# Side-chain swaps in an antibody Fv against a Dickeya FeoA family protein

The target was a FeoA family protein from Dickeya: MTLEALAVGTQWRVLGFQKGSADYRKRLLALGVTPGVEFSVSRVAPLGDPIELRLRGASISVRKGEAQILILEKC

The starting Fv, with heavy (HC) and light (LC) chains each numbered sequentially, was: VH: DVQLKQSGSSLVQPSQSLSVTCTVSGFSLTKSGIHWVRQSPGKGLEWLGVIYDDGKTDYNAAFISRLSITKDNSKSQVFFKMNSLQARDTAIYYCARDNVGGYTAFGMDYWGQGTSVTVSS VL: DIQVTQTPSSLSASLGGKVTITCKTSQDIYKLLAWYQHKPGKGPRLLIHYASTLQPGIPSRFSGSGSGRDYSFSISNLEPEDIATYYCLQELDDDTFGGGTKLEIK

Predicted structure:
């Protein structure tokens, strides 16, 4: 999945993580970005980074680099 | 048909090196990582390391100084090398594929047949 | 350094019975835990990933559950083919196997 697909208003389900970066994986998990969770993209900053996600009734902010390790399916 | 076939190995003298080749079929090494795990009589299963689809590696800290995992994507082969073997390294060594369901780190779904290694004095 | 404590180290049960094996981790692993069956002379067999998701082809009498630092694996309606050593594996940061549980059926 490419990052340009994460446009404002799109909805996604997390399937899992690429295995490459444990630090990014741990940070995303701690923010509640876990396999099975659904989120919507609520805002993208003017330079395309960071990206604001709405999930579990809350908003979180992620960097492009962090988002790139997600394995997603579009809802 | 996903298969991982390991080269044969057997008797290694102390301080020598172990080399095992894992040849895969039914999937591409550019799409899946390959892990190495050993089973020793006293310790059960022990994870040794992984080479990812992009060629980056991660090693168990206890082995990092003497372990090297490389691959040749075009030949569908992964090469495991461990140096300075001692008697405690006597084990069955396995290569195993990351679970295919979306490039997730959720287990190793297909395993090689194992390579029995005995380190003798 | 994620420590994994698997209990018990061995157990014995009757055919048709049920057994439960536990794995405890030193920190939250966010359900990134798998369960394996290992029989002599064969490579390990993945049974369950993501704490509770059965691999294709694995009978539903195998089950897993848990979250945080506490995970359980159960086999119901025990069959002779279930004689094996079972291992959990945490996959949050580097992979770490539990110490294993040798299952015997009497």
């Amino acid at each position: 999945m490419t990052l340009e697909a994460l446009a404002v208003g799109t909805q996604w389900r997390v399937l899992g993580f690429q295995k490459g970066s444990a630090d990014y994986r741990k940070r995303l998990l701690a923010l509640g970005v876990t396999p099975g969770v659904e989120f919507s993209v609520s805002r993208v900053a003017p330079l395309g980074d960071p990206i604001e996600l709405r999930l579990r009734g809350a908003s979180i902010s992620v960097r492009k680099g962090e988002a790139q390790i997600l394995i997603l399916e579009k809802c | 048909d996903v298969q991982l076939k390991q080269s044969g190995s057997s008797l290694v003298q102390p301080s020598q090196s172990l080399s095992v080749t894992c040849t895969v079929s039914g999937f591409s090494l550019t799409k899946s990582g390959i892990h190495w795990v050993r089973q020793s009589p006293g310790k059960g299963l022990e994870w040794l390391g992984v080479i990812y689809d992009d060629g980056k590696t991660d090693y168990n800290a206890a082995f990092i100084s003497r372990l090297s995992i490389t691959k040749d994507n075009s030949k569908s082969q992964v090469f495991f090398k461990m140096n300075s073997l001692q008697a405690r390294d006597t084990a069955i060594y396995y290569c195993a594929r990351d679970n295919v369901g979306g490039y997730t780190a959720f287990g190793m779904d297909y395993w090689g047949q194992g390579t029995s290694v005995t380190v003798s004095s | 350094d994620i420590q994994v404590t698997q209990t018990p180290s061995s157990l014995s049960a009757s055919l048709g019975g049920k057994v439960t094996i536990t794995c405890k981790t030193s920190q939250d692993i966010y359900k990134l835990l798998a369960w394996y069956q290992h029989k002599p002379g064969k490579g390990p067999r993945l049974l369950i990933h993501y704490a509770s998701t059965l691999q294709p082809g694995i009978p539903s009498r195998f089950s897993g559950s848990g979250s945080g630092r506490d995970y359980s694996f159960s086999i119901s309606n025990l069959e002779p083919e279930d004689i094996a050593t079972y291992y959990c594996l945490q996959e949050l940061d580097d992979d770490t196997f539990g110490g294993g549980t040798k299952l015997e059926i009497k």

All structures, and all gains, losses and unchanged outcomes, were computed rather than measured.

## Round 1: LC Y50Q

The swap LC Y50Q, in CDR-L2, ranked lower than the starting design, which remained the parent sequence. The tyrosine had rested against target Pro35, whereas glutamine hydrogen-bonded to the backbone of target Leu15. HC Phe106 also lost contact with target Pro35, and LC Leu92 with target Lys26. The new bond apparently did not repay the lost packing.

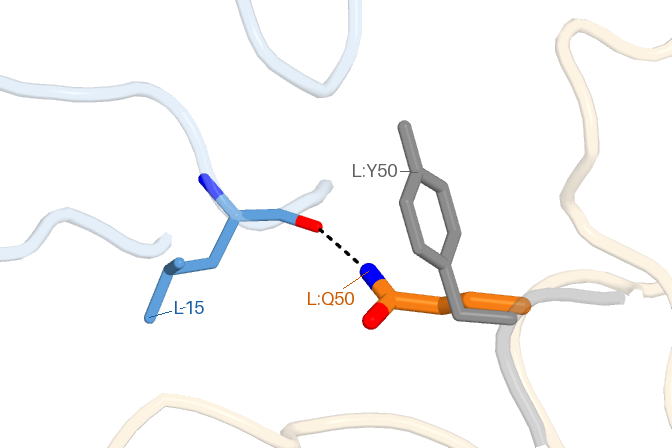
LC Y50Q near target Leu15, with the old binder overlaid on the new pose, the old side chain gray, the new one orange and the target blue. Only one of the repeated predictions is pictured each time, with dashes for its possible hydrogen bonds; some don't hold up in repeat predictions, and the text doesn't count them.

## Round 2: HC Y52N

Computed binding went up with HC Y52N, in CDR-H2, and the swap was carried forward. Tyrosine had lain against target Lys19; asparagine instead hydrogen-bonded to that residue's backbone, and HC Asp58 gained contact with target Gly20. A short amide may have let the loop fit this stretch more closely.

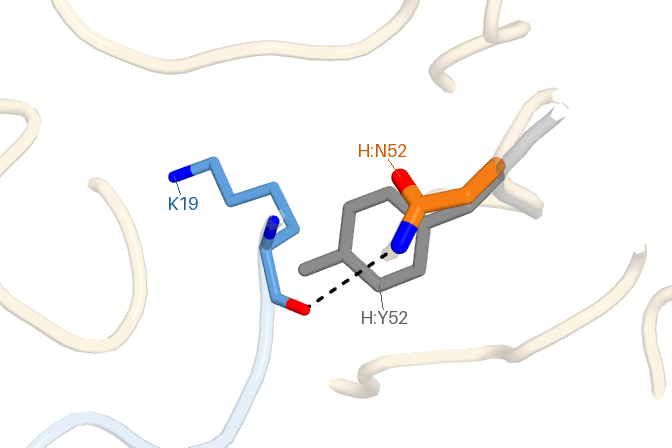
HC Y52N beside target Lys19, with the old binder overlaid on the new pose.

## Round 3: LC E91Y

LC E91Y, in CDR-L3, was predicted to bind worse than the parent sequence and was dropped. Both side chains only grazed target Lys19 and Arg25. Glutamate had formed a salt bridge with target Lys19 in the starting design, however, so removing negative charge near these basic residues was a plausible cost.

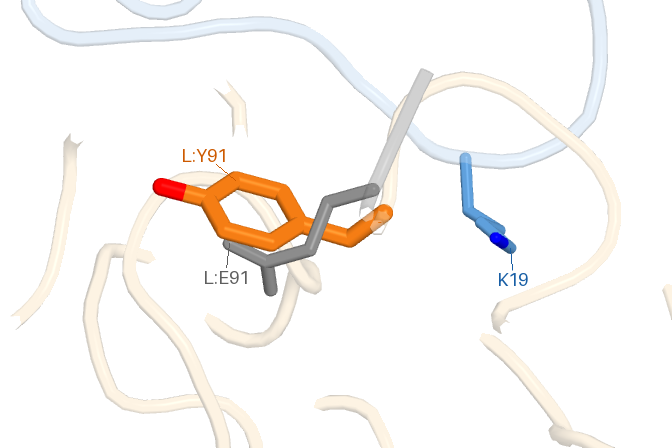
LC E91Y beside target Lys19.

## Round 4: HC A105P

HC A105P, in CDR-H3, ranked higher and entered the parent sequence. Alanine and proline both touched target Pro35, so the contacts did not explain the gain. Proline restricts the backbone and may have held the loop in a suitable shape.

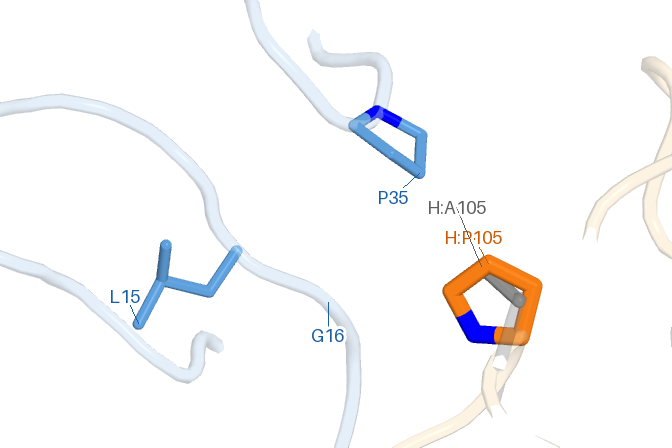
HC A105P with target Leu15, Gly16 and Pro35.

## Round 5: HC G101Y

With HC G101Y, also in CDR-H3, computed binding went down sharply, and glycine was retained. Neither residue touched the target consistently, but HC Thr104 lost its packing against target Phe17. The harm was probably indirect, through a change in loop shape.

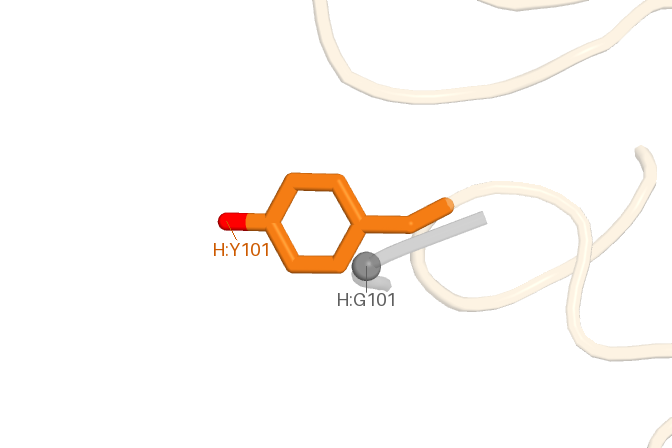
HC G101Y, with no target residue near enough to be drawn.

## Round 6: HC T104P

The CDR-H3 swap HC T104P was predicted to destabilize the complex greatly and was discarded. Threonine had lain against target Phe17, with a hydrogen bond joining their backbones. Proline met target Pro35 instead, while HC Pro105 lost that contact. Its constrained ring and missing amide hydrogen probably suited the backbone pairing poorly.

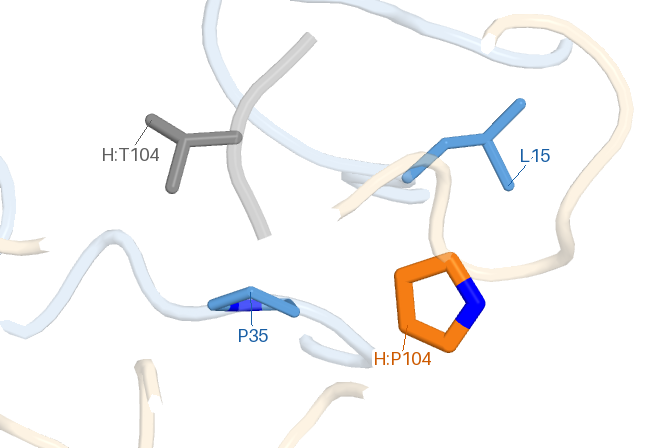
HC T104P near target Leu15 and Pro35, with the old binder overlaid on the new pose.

## Round 7: HC D53R

HC D53R, in CDR-H2, left computed binding essentially unchanged and was not adopted. Aspartate had hydrogen-bonded to target Gln18, whereas arginine found no lasting partner. That particular bond therefore seemed to contribute little.

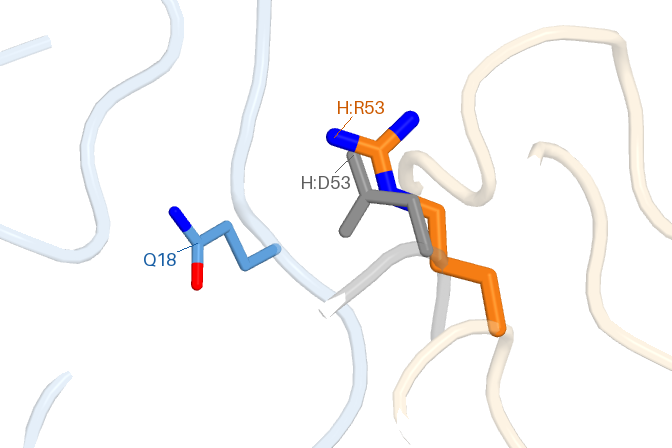
HC D53R beside target Gln18.

## Round 8: HC N52E

HC N52E ranked far lower than the parent sequence, so asparagine stayed in CDR-H2. Glutamate touched target Lys19 without bonding to its backbone. Packing was also lost between HC Thr104 and target Phe17, and between HC Pro105 and target Pro35. As with tyrosine, simple contact seemed a poor substitute for the hydrogen bond, even with a charge complementary to lysine.

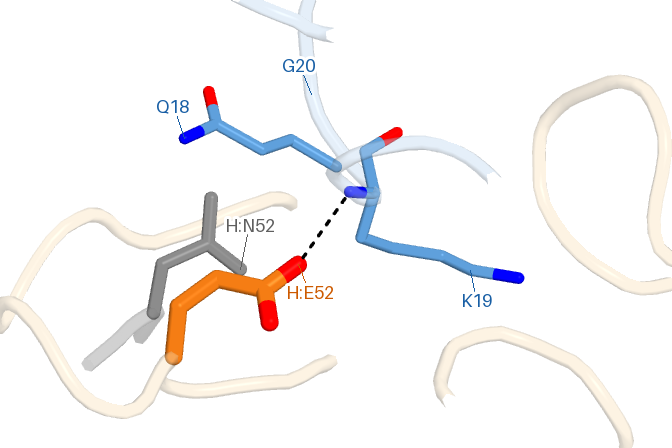
HC N52E with target Gln18, Lys19 and Gly20.

## Round 9: HC G102Y

The variant carrying HC G102Y, in CDR-H3, was predicted to bind much worse and was set aside. Glycine had skimmed target Phe17, Gln18 and Lys19; tyrosine made no persistent contact. HC Thr104 lost its backbone bond and packing with target Phe17, and HC Pro105 parted from target Pro35. New contacts of HC Phe106 with target Phe17 and LC Leu32 with target Arg25 evidently did not compensate. The loop probably could not accommodate a bulky ring here without rearranging.

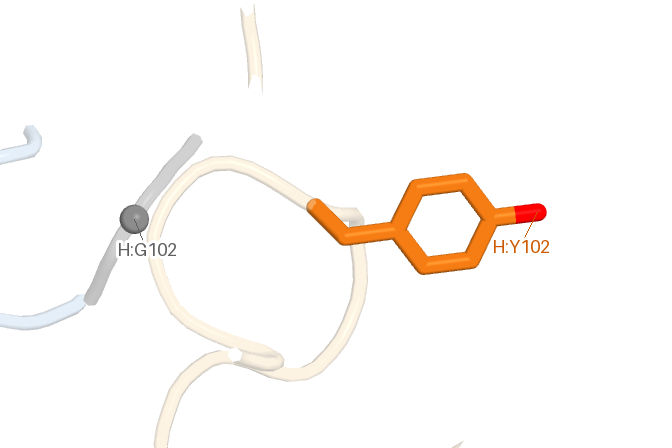
HC G102Y, with the old binder overlaid on the new pose and no target residue near enough to be drawn.

## Round 10: LC Y30T

Computed binding went down steeply with LC Y30T, in CDR-L1, and the parent sequence stood. Both residues touched target Leu29, leaving no obvious explanation in the contacts. A small threonine may have covered the leucine less fully than an aromatic ring.

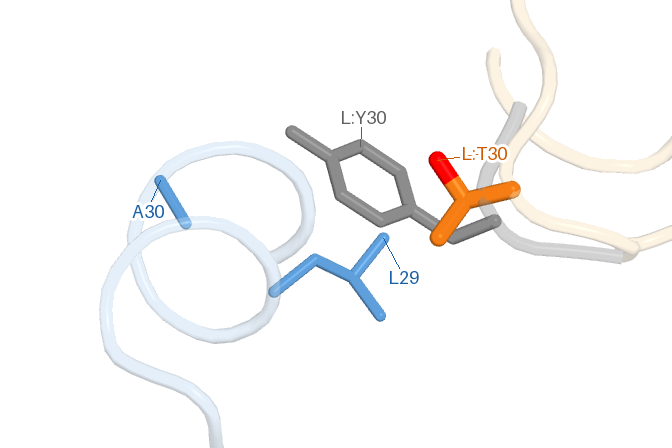
LC Y30T with target Leu29 and Ala30.

## Round 11: HC H35R

HC H35R, in CDR-H1, was predicted to stabilize the complex and was carried forward. Histidine had scarcely reached target Lys19, whereas arginine lay against it despite their like charges. CDR-H3 contacts changed too: HC Tyr103 gained target Pro35 and Gly36, HC Thr104 left target Phe17 to pair with the backbone of target Leu15, and HC Pro105 lost target Pro35. The new arrangement may have outweighed the repulsion, which acidic LC residues around the lysine could have softened.

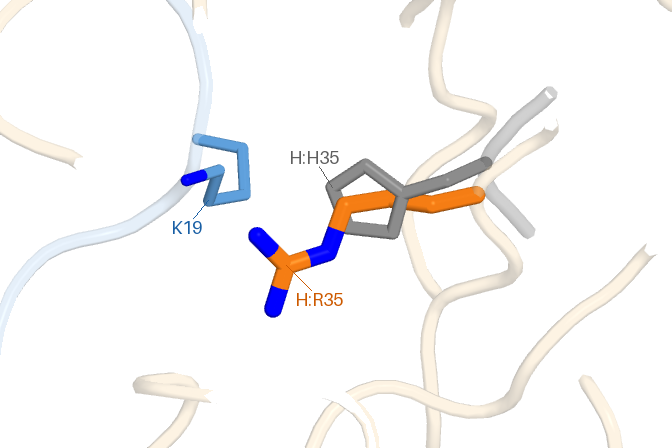
HC H35R beside target Lys19.

## Round 12: LC Y50F

LC Y50F, which removed only a hydroxyl from CDR-L2, ranked far lower and was dropped. The ring still met target Pro35, but HC Phe106 lost target Gly16 and Pro35, and the salt bridge from LC Glu91 to target Lys19 disappeared. HC Thr104 regained its backbone bond with target Phe17. Since glutamine had also disturbed HC Phe106, the whole tyrosine may have helped position that residue, although the hydroxyl's role was unclear.

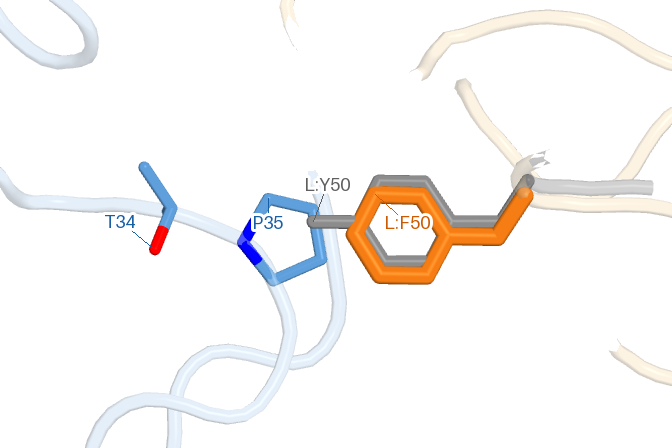
LC Y50F with target Thr34 and Pro35.

## Round 13: LC Y30K

Much worse binding was predicted for LC Y30K, and tyrosine was kept in CDR-L1. Its ring had covered target Leu29, but the lysine variant could not be placed reliably, so contacts could not be compared. A charged side chain was presumably a poor partner for leucine.

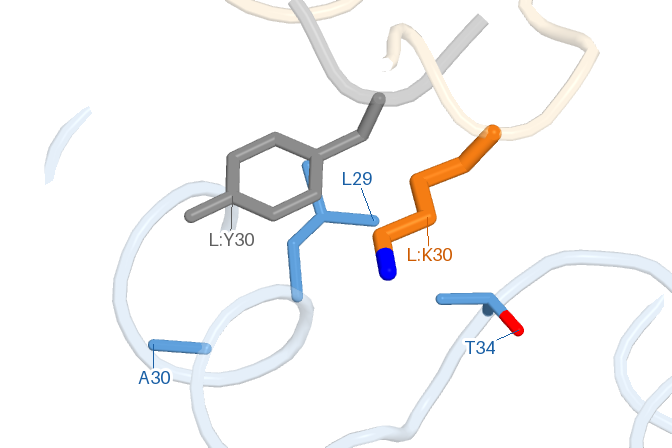
LC Y30K with target Leu29, Ala30 and Thr34.

## Round 14: HC D58Q

Computed binding went down with HC D58Q, in CDR-H2, and the swap was discarded. Glutamine did not maintain aspartate's contact with target Gly20. At target Lys19, HC Asn52 traded its hydrogen bond for simple contact and HC Arg35 lost its packing; HC Asp54 also lost its bond to target Gln18. HC Asp98 gained a salt bridge to target Lys19, and HC Thr104 a backbone bond to target Phe17, but these apparently did not offset the loosening of CDR-H2.

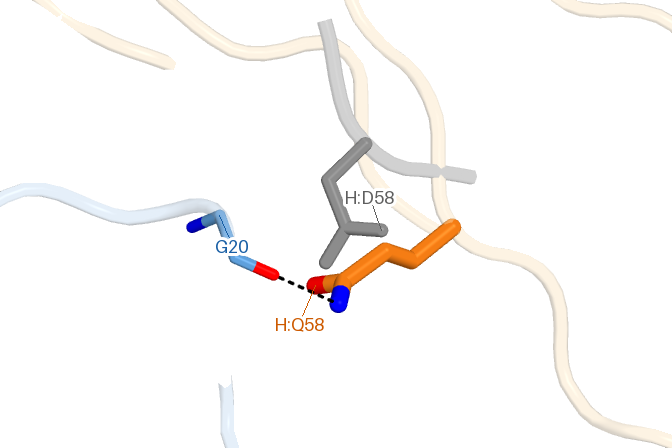
HC D58Q beside target Gly20.

## Round 15: LC D93S

LC D93S, in CDR-L3, was predicted to destabilize the complex substantially and was not kept. Aspartate had contacted target Ala22 and Lys26, forming a salt bridge with the latter, while serine merely brushed these residues and target Arg25. HC Tyr103 also lost target Leu15, Pro35 and Gly36. HC Asn52, Asp53 and Pro105 gained interactions with target Lys19, Gln18 and Leu15, respectively. The salt bridge had probably helped anchor the whole pose.

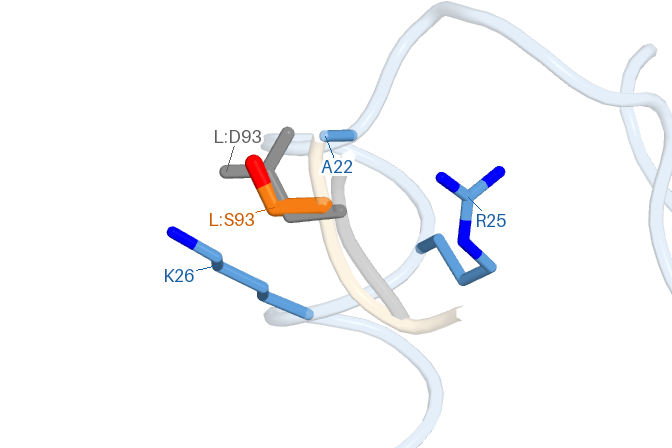
LC D93S with target Ala22, Arg25 and Lys26.

## Round 16: LC Y30V

LC Y30V, in CDR-L1, ranked far lower, leaving the parent sequence unchanged. Valine still touched target Leu29, now joined by LC Leu32, but the Fv moved on the target. HC Arg35 lost its packing and HC Asn52 its hydrogen bond at target Lys19, and HC Asp58 left target Gly20. Taken with threonine and lysine, this suggested that the position favored tyrosine's broad ring and that hydrophobicity alone was insufficient.

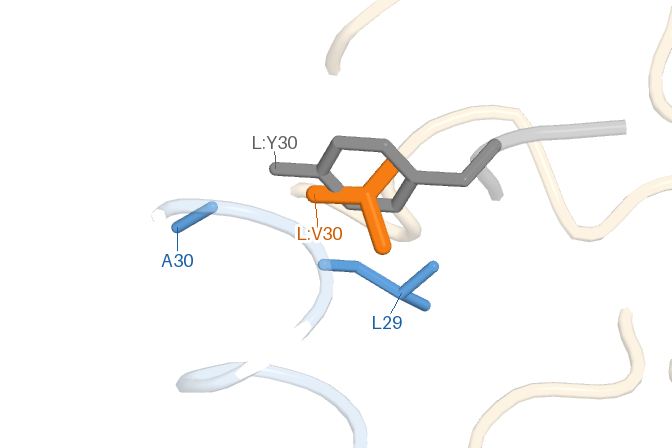
LC Y30V with target Leu29 and Ala30.

## The design with HC H35R, Y52N and A105P

The best design combined these three swaps and ranked far higher than the start: VH: DVQLKQSGSSLVQPSQSLSVTCTVSGFSLTKSGIRWVRQSPGKGLEWLGVINDDGKTDYNAAFISRLSITKDNSKSQVFFKMNSLQARDTAIYYCARDNVGGYTPFGMDYWGQGTSVTVSS VL: DIQVTQTPSSLSASLGGKVTITCKTSQDIYKLLAWYQHKPGKGPRLLIHYASTLQPGIPSRFSGSGSGRDYSFSISNLEPEDIATYYCLQELDDDTFGGGTKLEIK

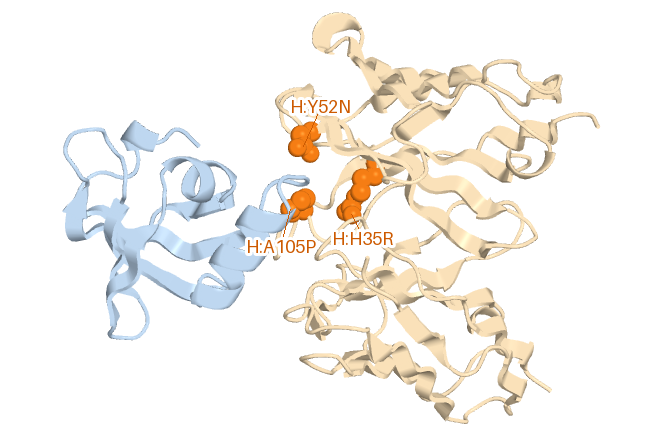
The final complex, with the target pale blue, the binder pale orange and the side chains from HC H35R, Y52N and A105P as orange spheres.

In this confidently modelled interface, the predictions favored acidic partners for the target's lysines: LC Glu91 and the unvaried LC Asp95 at Lys19, and LC Asp93 at the helical Lys26. Around target Lys19 and Gly20, they preferred the long HC Arg35 and the short, polar HC Asn52 and Asp58.

Nonpolar surfaces were best served by aromatic rings, with LC Tyr30 on the target's helical Leu29 and LC Tyr50 on its loop residue Pro35. HC Tyr103 and Phe106, neither of which was varied, covered target Pro35 and the strand from Leu15 to Phe17. Along that strand, the predictions favored backbone pairing by HC Thr104, followed by proline at HC position 105.

They disfavored bulky replacements for HC Gly101 and Gly102, proline at HC position 104, longer side chains at HC positions 52 and 58, loss of the acid at LC position 91 or 93, and every tested replacement of LC Tyr30 or Tyr50.